Side-chain swaps in a minibinder against a flavin reductase-like protein

The target is a flavin reductase-like domain-containing protein from Actinomycetes.

Target sequence: MNTAPEPGAMIHTDHPFATPEGDRDPARRLRGRLTAPVTVWTSGKTGLTVSSMMVAAGEPASVCALLDPDSDLAETLGDNGRAVINILRWPHRTLADVFAGLHPSPGGMFRTGDWTDGPIGPILADAAGTALVTVTDRRPLGWSDLITATIDEVTLPEGAGDLLAYTRGRYRNLGQ

Starting binder: GVFARFLRNARALLDEESYESVLALVNNFLDKEPTTLAEARKFLVKVERKVARYKRPKLMEHFQEFKAAVEELYQ

Predicted structure:
């Protein structure tokens, strides 16, 4: 068995992405400059890498995120579904690529990662943290759906300091 | 192949995030392995909708060639 490409290798080693000279989207370039935490949301038998999540304090506390409306996860969630949010760590770079759909996964995406079955969806056993959420609002925003969800439960294991981030097309290790 | 050609053409015309969105749909299609033309067309509709948002006539031309070639596989 030969080595698979390193996580993120497609971004680094192929031809540079060509944006036509007169057609560069400033908003997408702006988003590329935002450092984002990397998560995987799961529900039922689907999952999706999400790097747009925000947490809002309140009673109840909530999250919001931009999801691709064409994804299996978005279809499974509908307007009022539940999801597990799995916060990723540096070793999870390959998992993040798989759940972003950057590689075919003919045996299923959950073959990558250490997943435990749960009533809402798979839970990543070595995640930096997990949250159970319930969708309360879903509306179009740009090319995405803006999902708002209440936080039902949070689990934060000790010692998970090597958080995975994404900026300018590259993964970053936020650990020590 | 038909899928690789479409992806190469899309990569040449789109920024990285847009290309990755198209790639994710195509990989989902490949993972689902639809066995009938009707099932394949459901996925092709999703790809067409995504491609259309970018308003690039050349990309839409490549998609239509891709769609025709994919549909031919189910003849």
């Amino acid at each position: 068995m030969n080595t698979a490409p390193e996580p993120g290798a497609m971004i680094h080693t192929d031809h540079p992405f060509a944006t036509p000279e007169g057609d560069r989207d400033p908003a997408r370039r702006l988003r590329g400059r935002l450092t984002a935490p990397v998560t995987v949301w799961t529900s039922g038998k689907t999952g999706l890498t999400v790097s747009s999540m925000m947490v809002a304090a309140g009673e109840p506390a909530s999250v919001c995120a931009l999801l691709d409306p064409d994804s299996d996860l978005a279809e499974t969630l509908g307007d009022n579904g539940r999801a597990v949010i799995n916060i990723l760590r540096w070793p999870h770079r390959t998992l993040a690529d798989v759940f972003a759909g950057l590689h075919p996964s003919p045996g299923g995406m959950f073959r990558t990662g250490d997943w435990t079955d749960g009533p809402i969806g798979p839970i990543l056993a070595d995640a930096a943290g997990t949250a159970l959420v319930t969708v309360t609002d879903r509306r179009p925003l740009g090319w995405s759906d803006l999902i708002t969800a209440t936080i039902d439960e949070v689990t934060l294991p000790e010692g998970a300091g090597d958080l995975l981030a994404y900026t300018r097309g590259r993964y970053r290790n936020l650990g020590q | 192949g038909v899928f690789a050609r479409f992806l190469r053409n899309a990569r040449a015309l789109l920024d990285e995030e847009s290309y990755e969105s198209v790639l994710a749909l195509v990989n989902n299609f490949l993972d689902k392995e639809p066995t009938t033309l009707a099932e394949a067309r459901k996925f092709l509709v999703k790809v067409e909708r995504k491609v259309a948002r970018y308003k690039r006539p050349k990309l839409m031309e490549h998609f239509q060639e891709f769609k025709a070639a994919v549909e031919e596989l189910y003849q």

All structures and effects on binding described here are computed, and none has been measured.

The first candidate is Ala24Leu/Lys50Asn/Arg56His. Binder Ala24 rests on target Gly101, Lys50 forms salt bridges with target Asp68 and Asp70, and Arg56 has no steady partner. The swaps are predicted to destabilize the complex severely, leaving no reliable pose. Lost charge pairing and crowding at position 24 are both plausible causes.

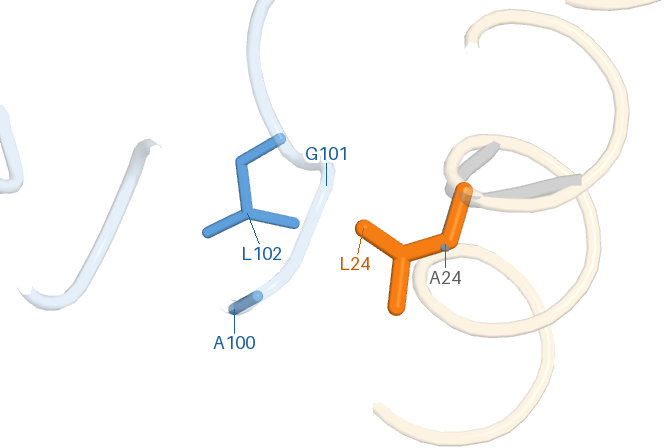
Ala24Leu overlaid on the parent pose near target Ala100, Gly101 and Leu102, with the old side chain gray, the new one orange and target residues blue. Each close-up shows one of several predicted models, with close polar atoms joined by dashes; some don't hold up in repeat predictions, and the text doesn't count them.

Glu16Phe/Lys46Asn replaces a glutamate that grazes target Ile11 and a lysine paired with target Glu75. This is expected to hurt badly. The binder has no dependable placement, perhaps because neutral asparagine cannot keep the salt bridge.

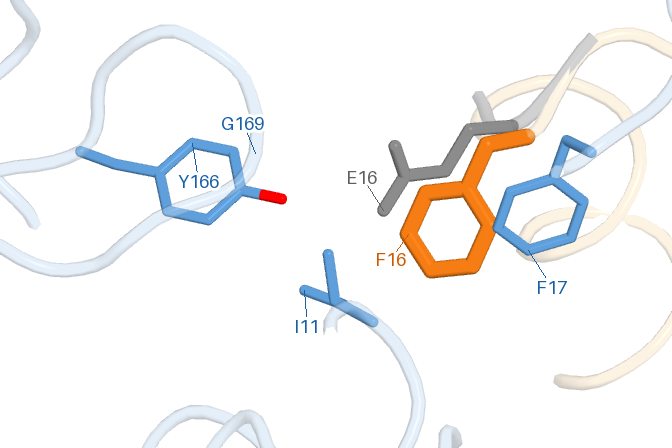
Glu16Phe overlaid on the parent pose near target Ile11 and Phe17.

Ala24Met/Asn28His/Lys32His/Lys50His alters the contacts with target Gly101, Asp68 and Asp70, plus a hydrogen bond (Asn28) and a salt bridge (Lys32) to target Asp72. A large destabilization is predicted, with no settled pose. Histidine, mostly uncharged at neutral pH, probably replaces lysine poorly against these acids.

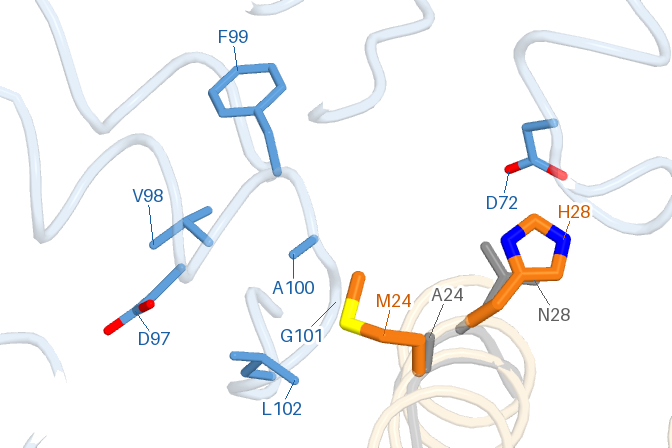
Asn28His and Ala24Met overlaid on the parent pose near target Asp72 and Gly101.

In Leu14Gly/Glu39Gln/Lys50Arg, only Lys50 starts with steady partners, target Asp68 and Asp70. The candidate is predicted to stabilize the complex and becomes the parent sequence. Arg50 keeps both bridges, Gly14 brushes target Thr19, and Gln39 stays free. The binder shifts, pairing its Glu17 with target Arg28 and bonding its Asp31 backbone to target Gly107. Arginine's broad charged group may span the aspartates better, though its contribution is not isolated.

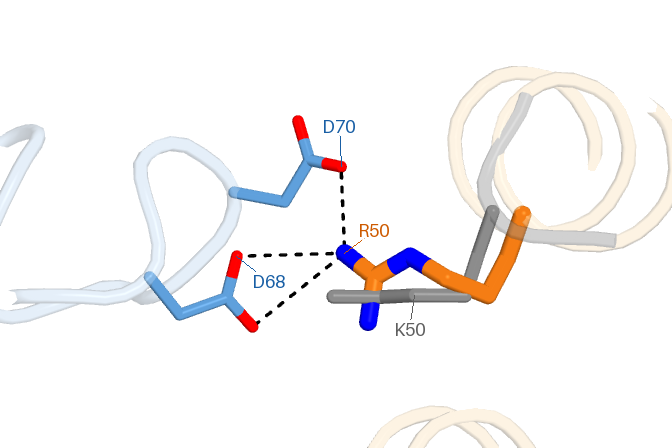
Lys50Arg beside target Asp68 and Asp70.

Glu17Phe/Asn28Tyr/Glu33Tyr adds aromatic rings. Binder Glu17 pairs with target Arg28 and Arg31, while Asn28 skims target Met109 and Glu33 skims target Pro106 and Gly107. The set is expected to hurt greatly. No credible pose emerges, plausibly because the arginines lose their counter-charge.

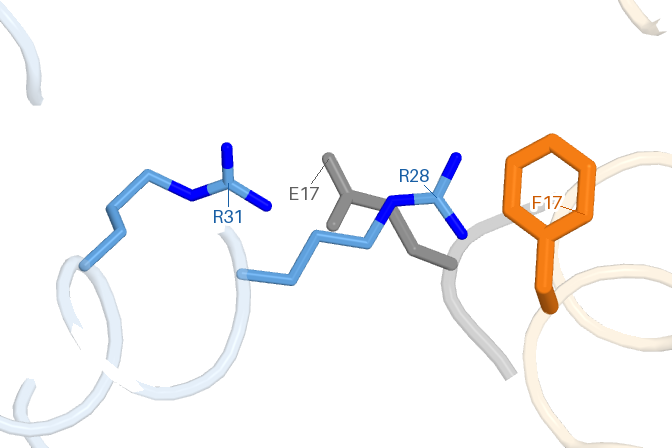
Glu17Phe overlaid on the parent pose near target Arg28 and Arg31.

Arg11Ala/Val22Ile changes two residues without lasting target contacts. It is expected to help, and both swaps enter the parent sequence. In a shifted pose, Ala11 settles against target His15 and binder Glu33 against target Gly107, while Ile22 stays off the interface. A short side chain at 11 may let the first helix approach more closely.

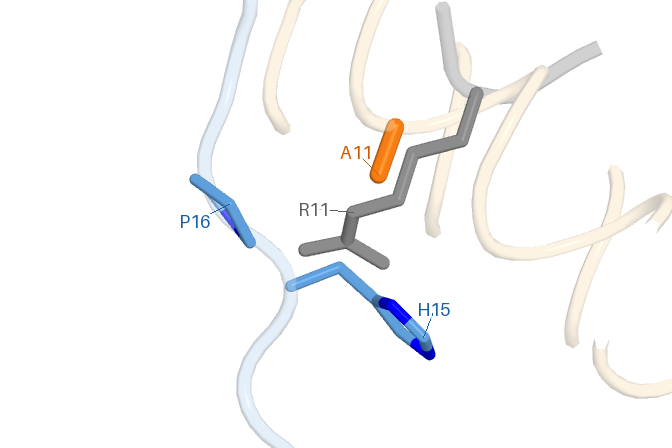
Arg11Ala beside target His15 and Pro16.

Gly14Ser/Glu17Lys/Arg50Ala/Arg53Thr edits, respectively, the residues contacting the target's Ala18 backbone, its Arg28 and Arg31, its Asp68 and Asp70, and its Trp143. The prediction is a much less stable complex, without a reliable pose. Lysine facing arginines should be repelled, and alanine cannot pair with aspartates.

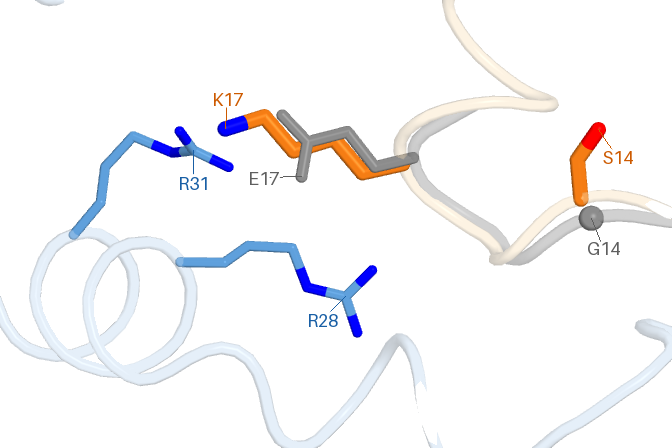
Gly14Ser and Glu17Lys overlaid on the parent pose near target Arg28 and Arg31.

Next comes Glu17Pro/Tyr19Arg/Arg49Asn/Glu72Arg. Binder Glu17 bridges to target Arg31, Tyr19 lies on target Phe17, Arg49 pairs with target Asp70, and Glu72 is free. The swaps are predicted to destabilize the complex sharply. Arg19 gains hydrogen bonds to target Phe17 and Thr19, but Pro17 merely leans on target Arg28 and Asn49 hardly reaches Asp70. Binder Asp15 also loses its bridge to Arg28. The missing salt bridges probably outweigh the new bonds.

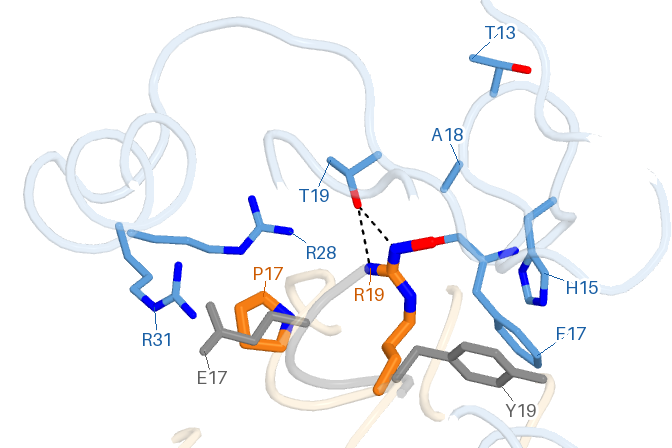
Tyr19Arg and Glu17Pro near target Phe17, Thr19, Arg28 and Arg31.

Ala4Gly/Leu7Gly affects first-helix residues with no steady hold on the target. It is expected to hurt considerably. The glycines gain nothing, and the binder moves, losing contacts with target Arg28, Pro104 and Gly107. Glycine may loosen the helix and disturb the interface indirectly.

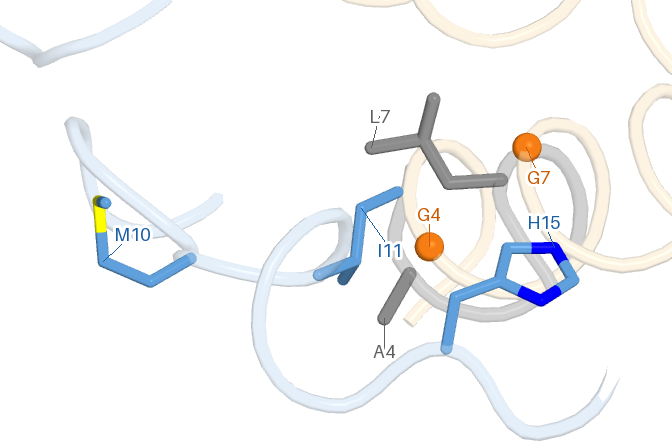
Leu7Gly and Ala4Gly near target Met10, Ile11 and His15.

Lys46His/Arg49Pro removes a lysine engaging target Asp70, Asp72 and Glu75 and an arginine paired with Asp70. Severe destabilization is predicted, and the binder finds no clear position. Lost positive charge is a likely cause, and proline may also distort the third helix.

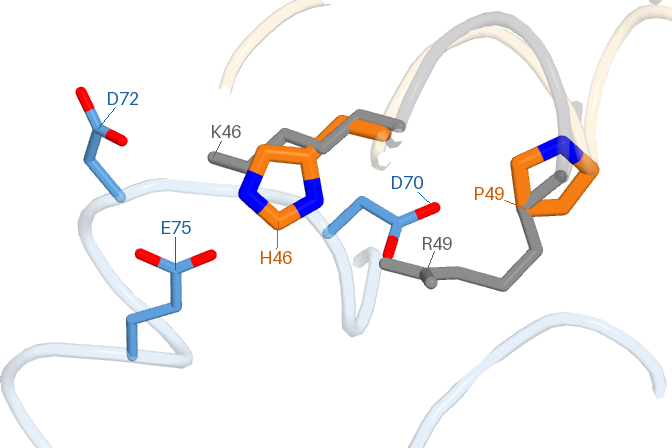
Lys46His and Arg49Pro overlaid on the parent pose near target Asp70, Asp72 and Glu75.

In Phe3Tyr/Ala11Gln/Ala24Ser/Asn28Gly, Phe3 has no steady partner, while the other three meet target His15, Gly101 and Asp72, respectively. The candidate is expected to hurt. Ser24 stays on Gly101, but Tyr3, Gln11 and Gly28 hold nothing, and binder Glu16 takes over from Asp15 in pairing with target Arg28. Losing the His15 contact fits a preference for a small residue at 11, though Gly28 could also weaken its helix.

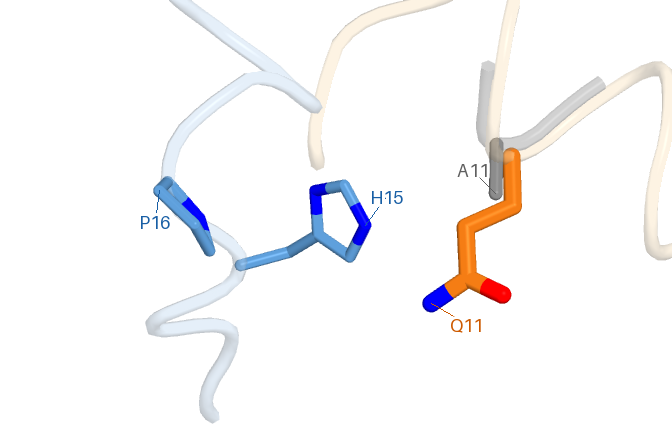
Ala11Gln beside target His15 and Pro16.

Ala12Ile/Asn28Gln/Glu33Lys changes a faint contact with target Ala18, the hydrogen bond to target Asp72 and packing against target Gly107. It is predicted to destabilize the complex greatly. Ile12 makes no steady contact, Gln28 moves to target Gly101, and Lys33 only grazes Gly107. The pose shifts and binder Asp15 parts from target Arg28, so several losses may add up.

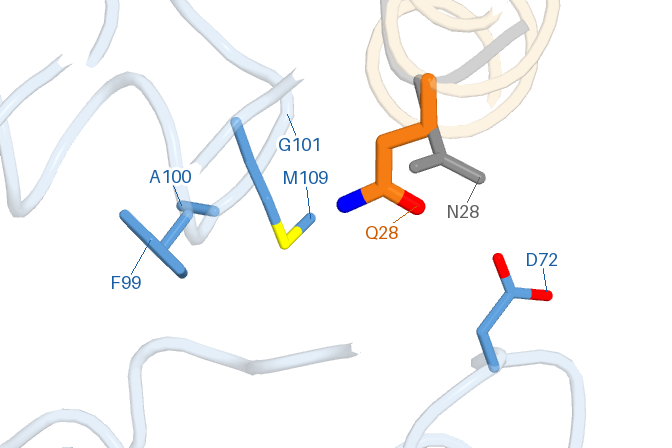
Asn28Gln near target Asp72, Gly101 and Met109.

With Gly14Trp/Asp31Thr, the outgoing glycine bonds to the target's Ala18 backbone, and the aspartate nestles into the target's Pro104 to Gly108 loop. The pair is expected to hurt badly. Trp14 only skims the target. Thr31 keeps a hydrogen bond to target Ser105 but loses the backbone bonds to target Gly107 and Gly108, suggesting that a branched side chain fits this loop poorly.

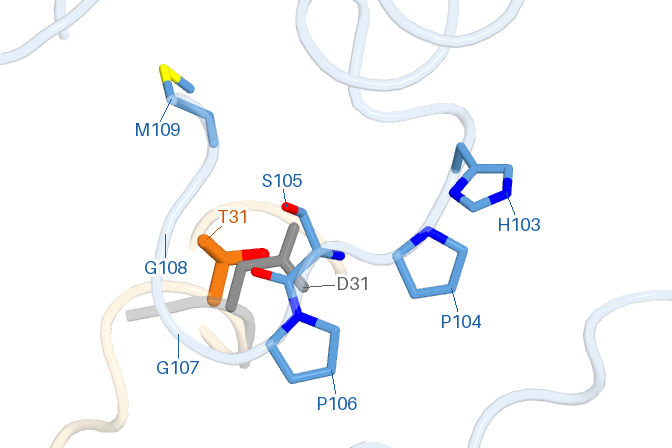
Asp31Thr against the target loop from His103 to Met109.

Of the residues changed in Phe3Tyr/Arg49Gln/Leu73Ala, only Arg49 holds the target, at Asp70. A far less stable complex is predicted, with no trustworthy pose. Glutamine lacks the charge for that bridge, and trimming Leu73 might weaken the binder's own packing.

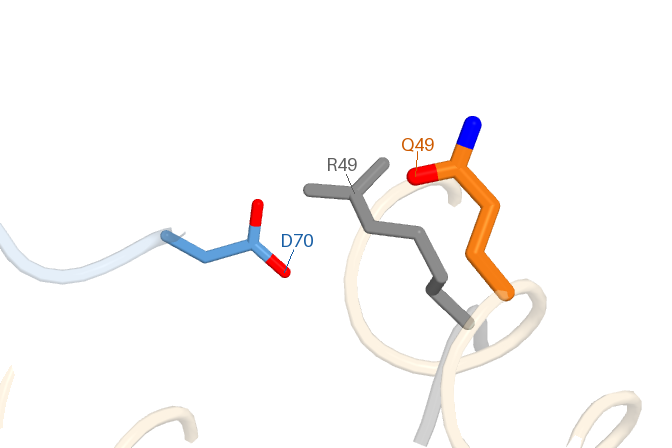
Arg49Gln beside target Asp70.

Leu13Val/Asn27Trp/Asn28Gln replaces a leucine grazing target Ala18 and two asparagines. Asn27 bonds to the target's Gly101 backbone and touches its Pro104, while Asn28 bonds to target Asp72. The swaps are expected to hurt severely. No convincing pose remains, possibly because tryptophan is too bulky for the place Asn27 fills.

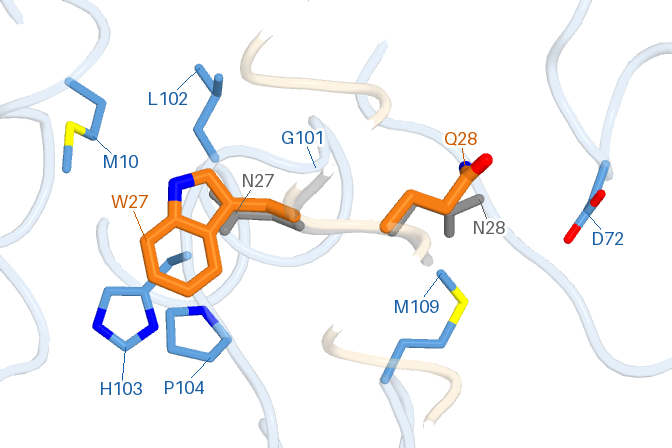
Asn27Trp and Asn28Gln near target Asp72, Gly101 and Pro104.

In Leu30Tyr/Glu33Leu/Arg50Asn/Leu73His, the original leucines lack steady target contacts, Glu33 rests on target Gly107, and Arg50 bridges target Asp68 and Asp70. The candidate is predicted to destabilize the complex heavily, and its placement is uncertain. Lost charge at 50 is again a suspect, though the other swaps could contribute.

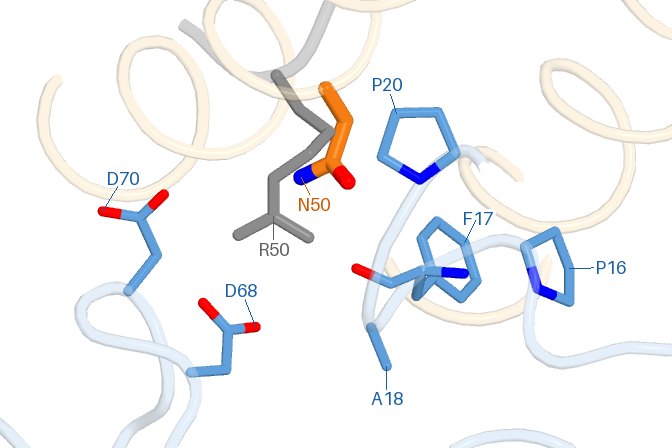
Arg50Asn with target Asp68 and Asp70.

Gly1Ser/Gly14Leu/Glu16Arg/Ala24Ser changes the free first residue and those contacting target Ala18, Phe17 and Gly101, respectively. It is predicted to stabilize the complex and is kept. Ser1 brushes target Glu6, the restored Leu14 gives up the backbone bond, and Arg16 and Ser24 retain their predecessors' partners. As the pose shifts, binder Arg8 meets target Ile11 and binder Tyr54 meets target Trp143, while Asn28 releases target Asp72. The added packing may explain the gain, but no single swap can be credited.

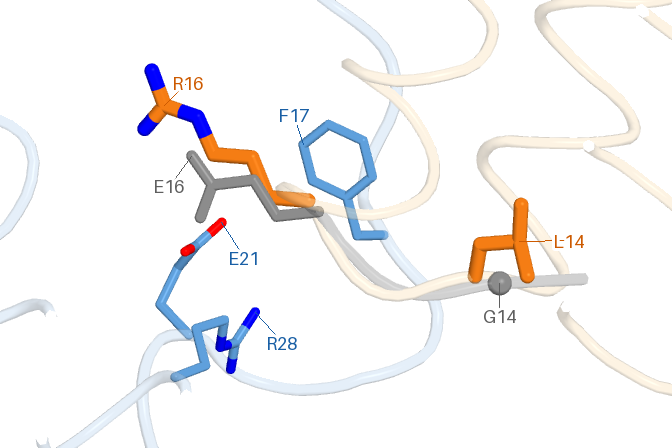
Glu16Arg and Gly14Leu near target Phe17, Glu21 and Arg28.

This candidate is the best overall. It differs from the start by Gly1Ser/Arg11Ala/Glu16Arg/Val22Ile/Ala24Ser/Glu39Gln/Lys50Arg and is predicted to form a far more stable complex, with a confidently modelled interface.

Final binder: SVFARFLRNAAALLDRESYESILSLVNNFLDKEPTTLAQARKFLVKVERRVARYKRPKLMEHFQEFKAAVEELYQ

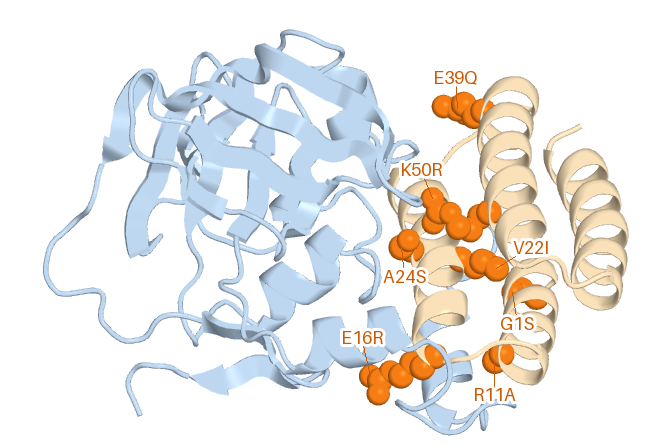
The final complex, with the target pale blue, the binder pale orange and side chains that differ from the start as orange spheres.

The predictions favor a binder that matches two oppositely charged patches. Positive side chains at binder positions 32, 42, 46, 49 and 50 face target Asp68, Asp70, Asp72 and Glu75, while acids at 15 and 17 face the Arg28 and Arg31 patch. Along the target's Gly101 to Gly108 loop, they favor a small residue at 24, asparagine at 27 and aspartate at 31. Packing completes the interface: binder Ala11, Arg16, Tyr19 and Leu23 cover target His12, His15 and Phe17, and binder Arg53 and Tyr54 lie on target Trp143.

Because the swaps come in groups, the cautions are inferences. The predictions disfavor removing the charge at binder positions 17, 46, 49 or 50, adding bulk at 11, 24 or 27, and putting glycine or proline into helices. They also favor keeping Asn28: its hydrogen bond appears dispensable, yet every candidate that replaces it is expected to hurt.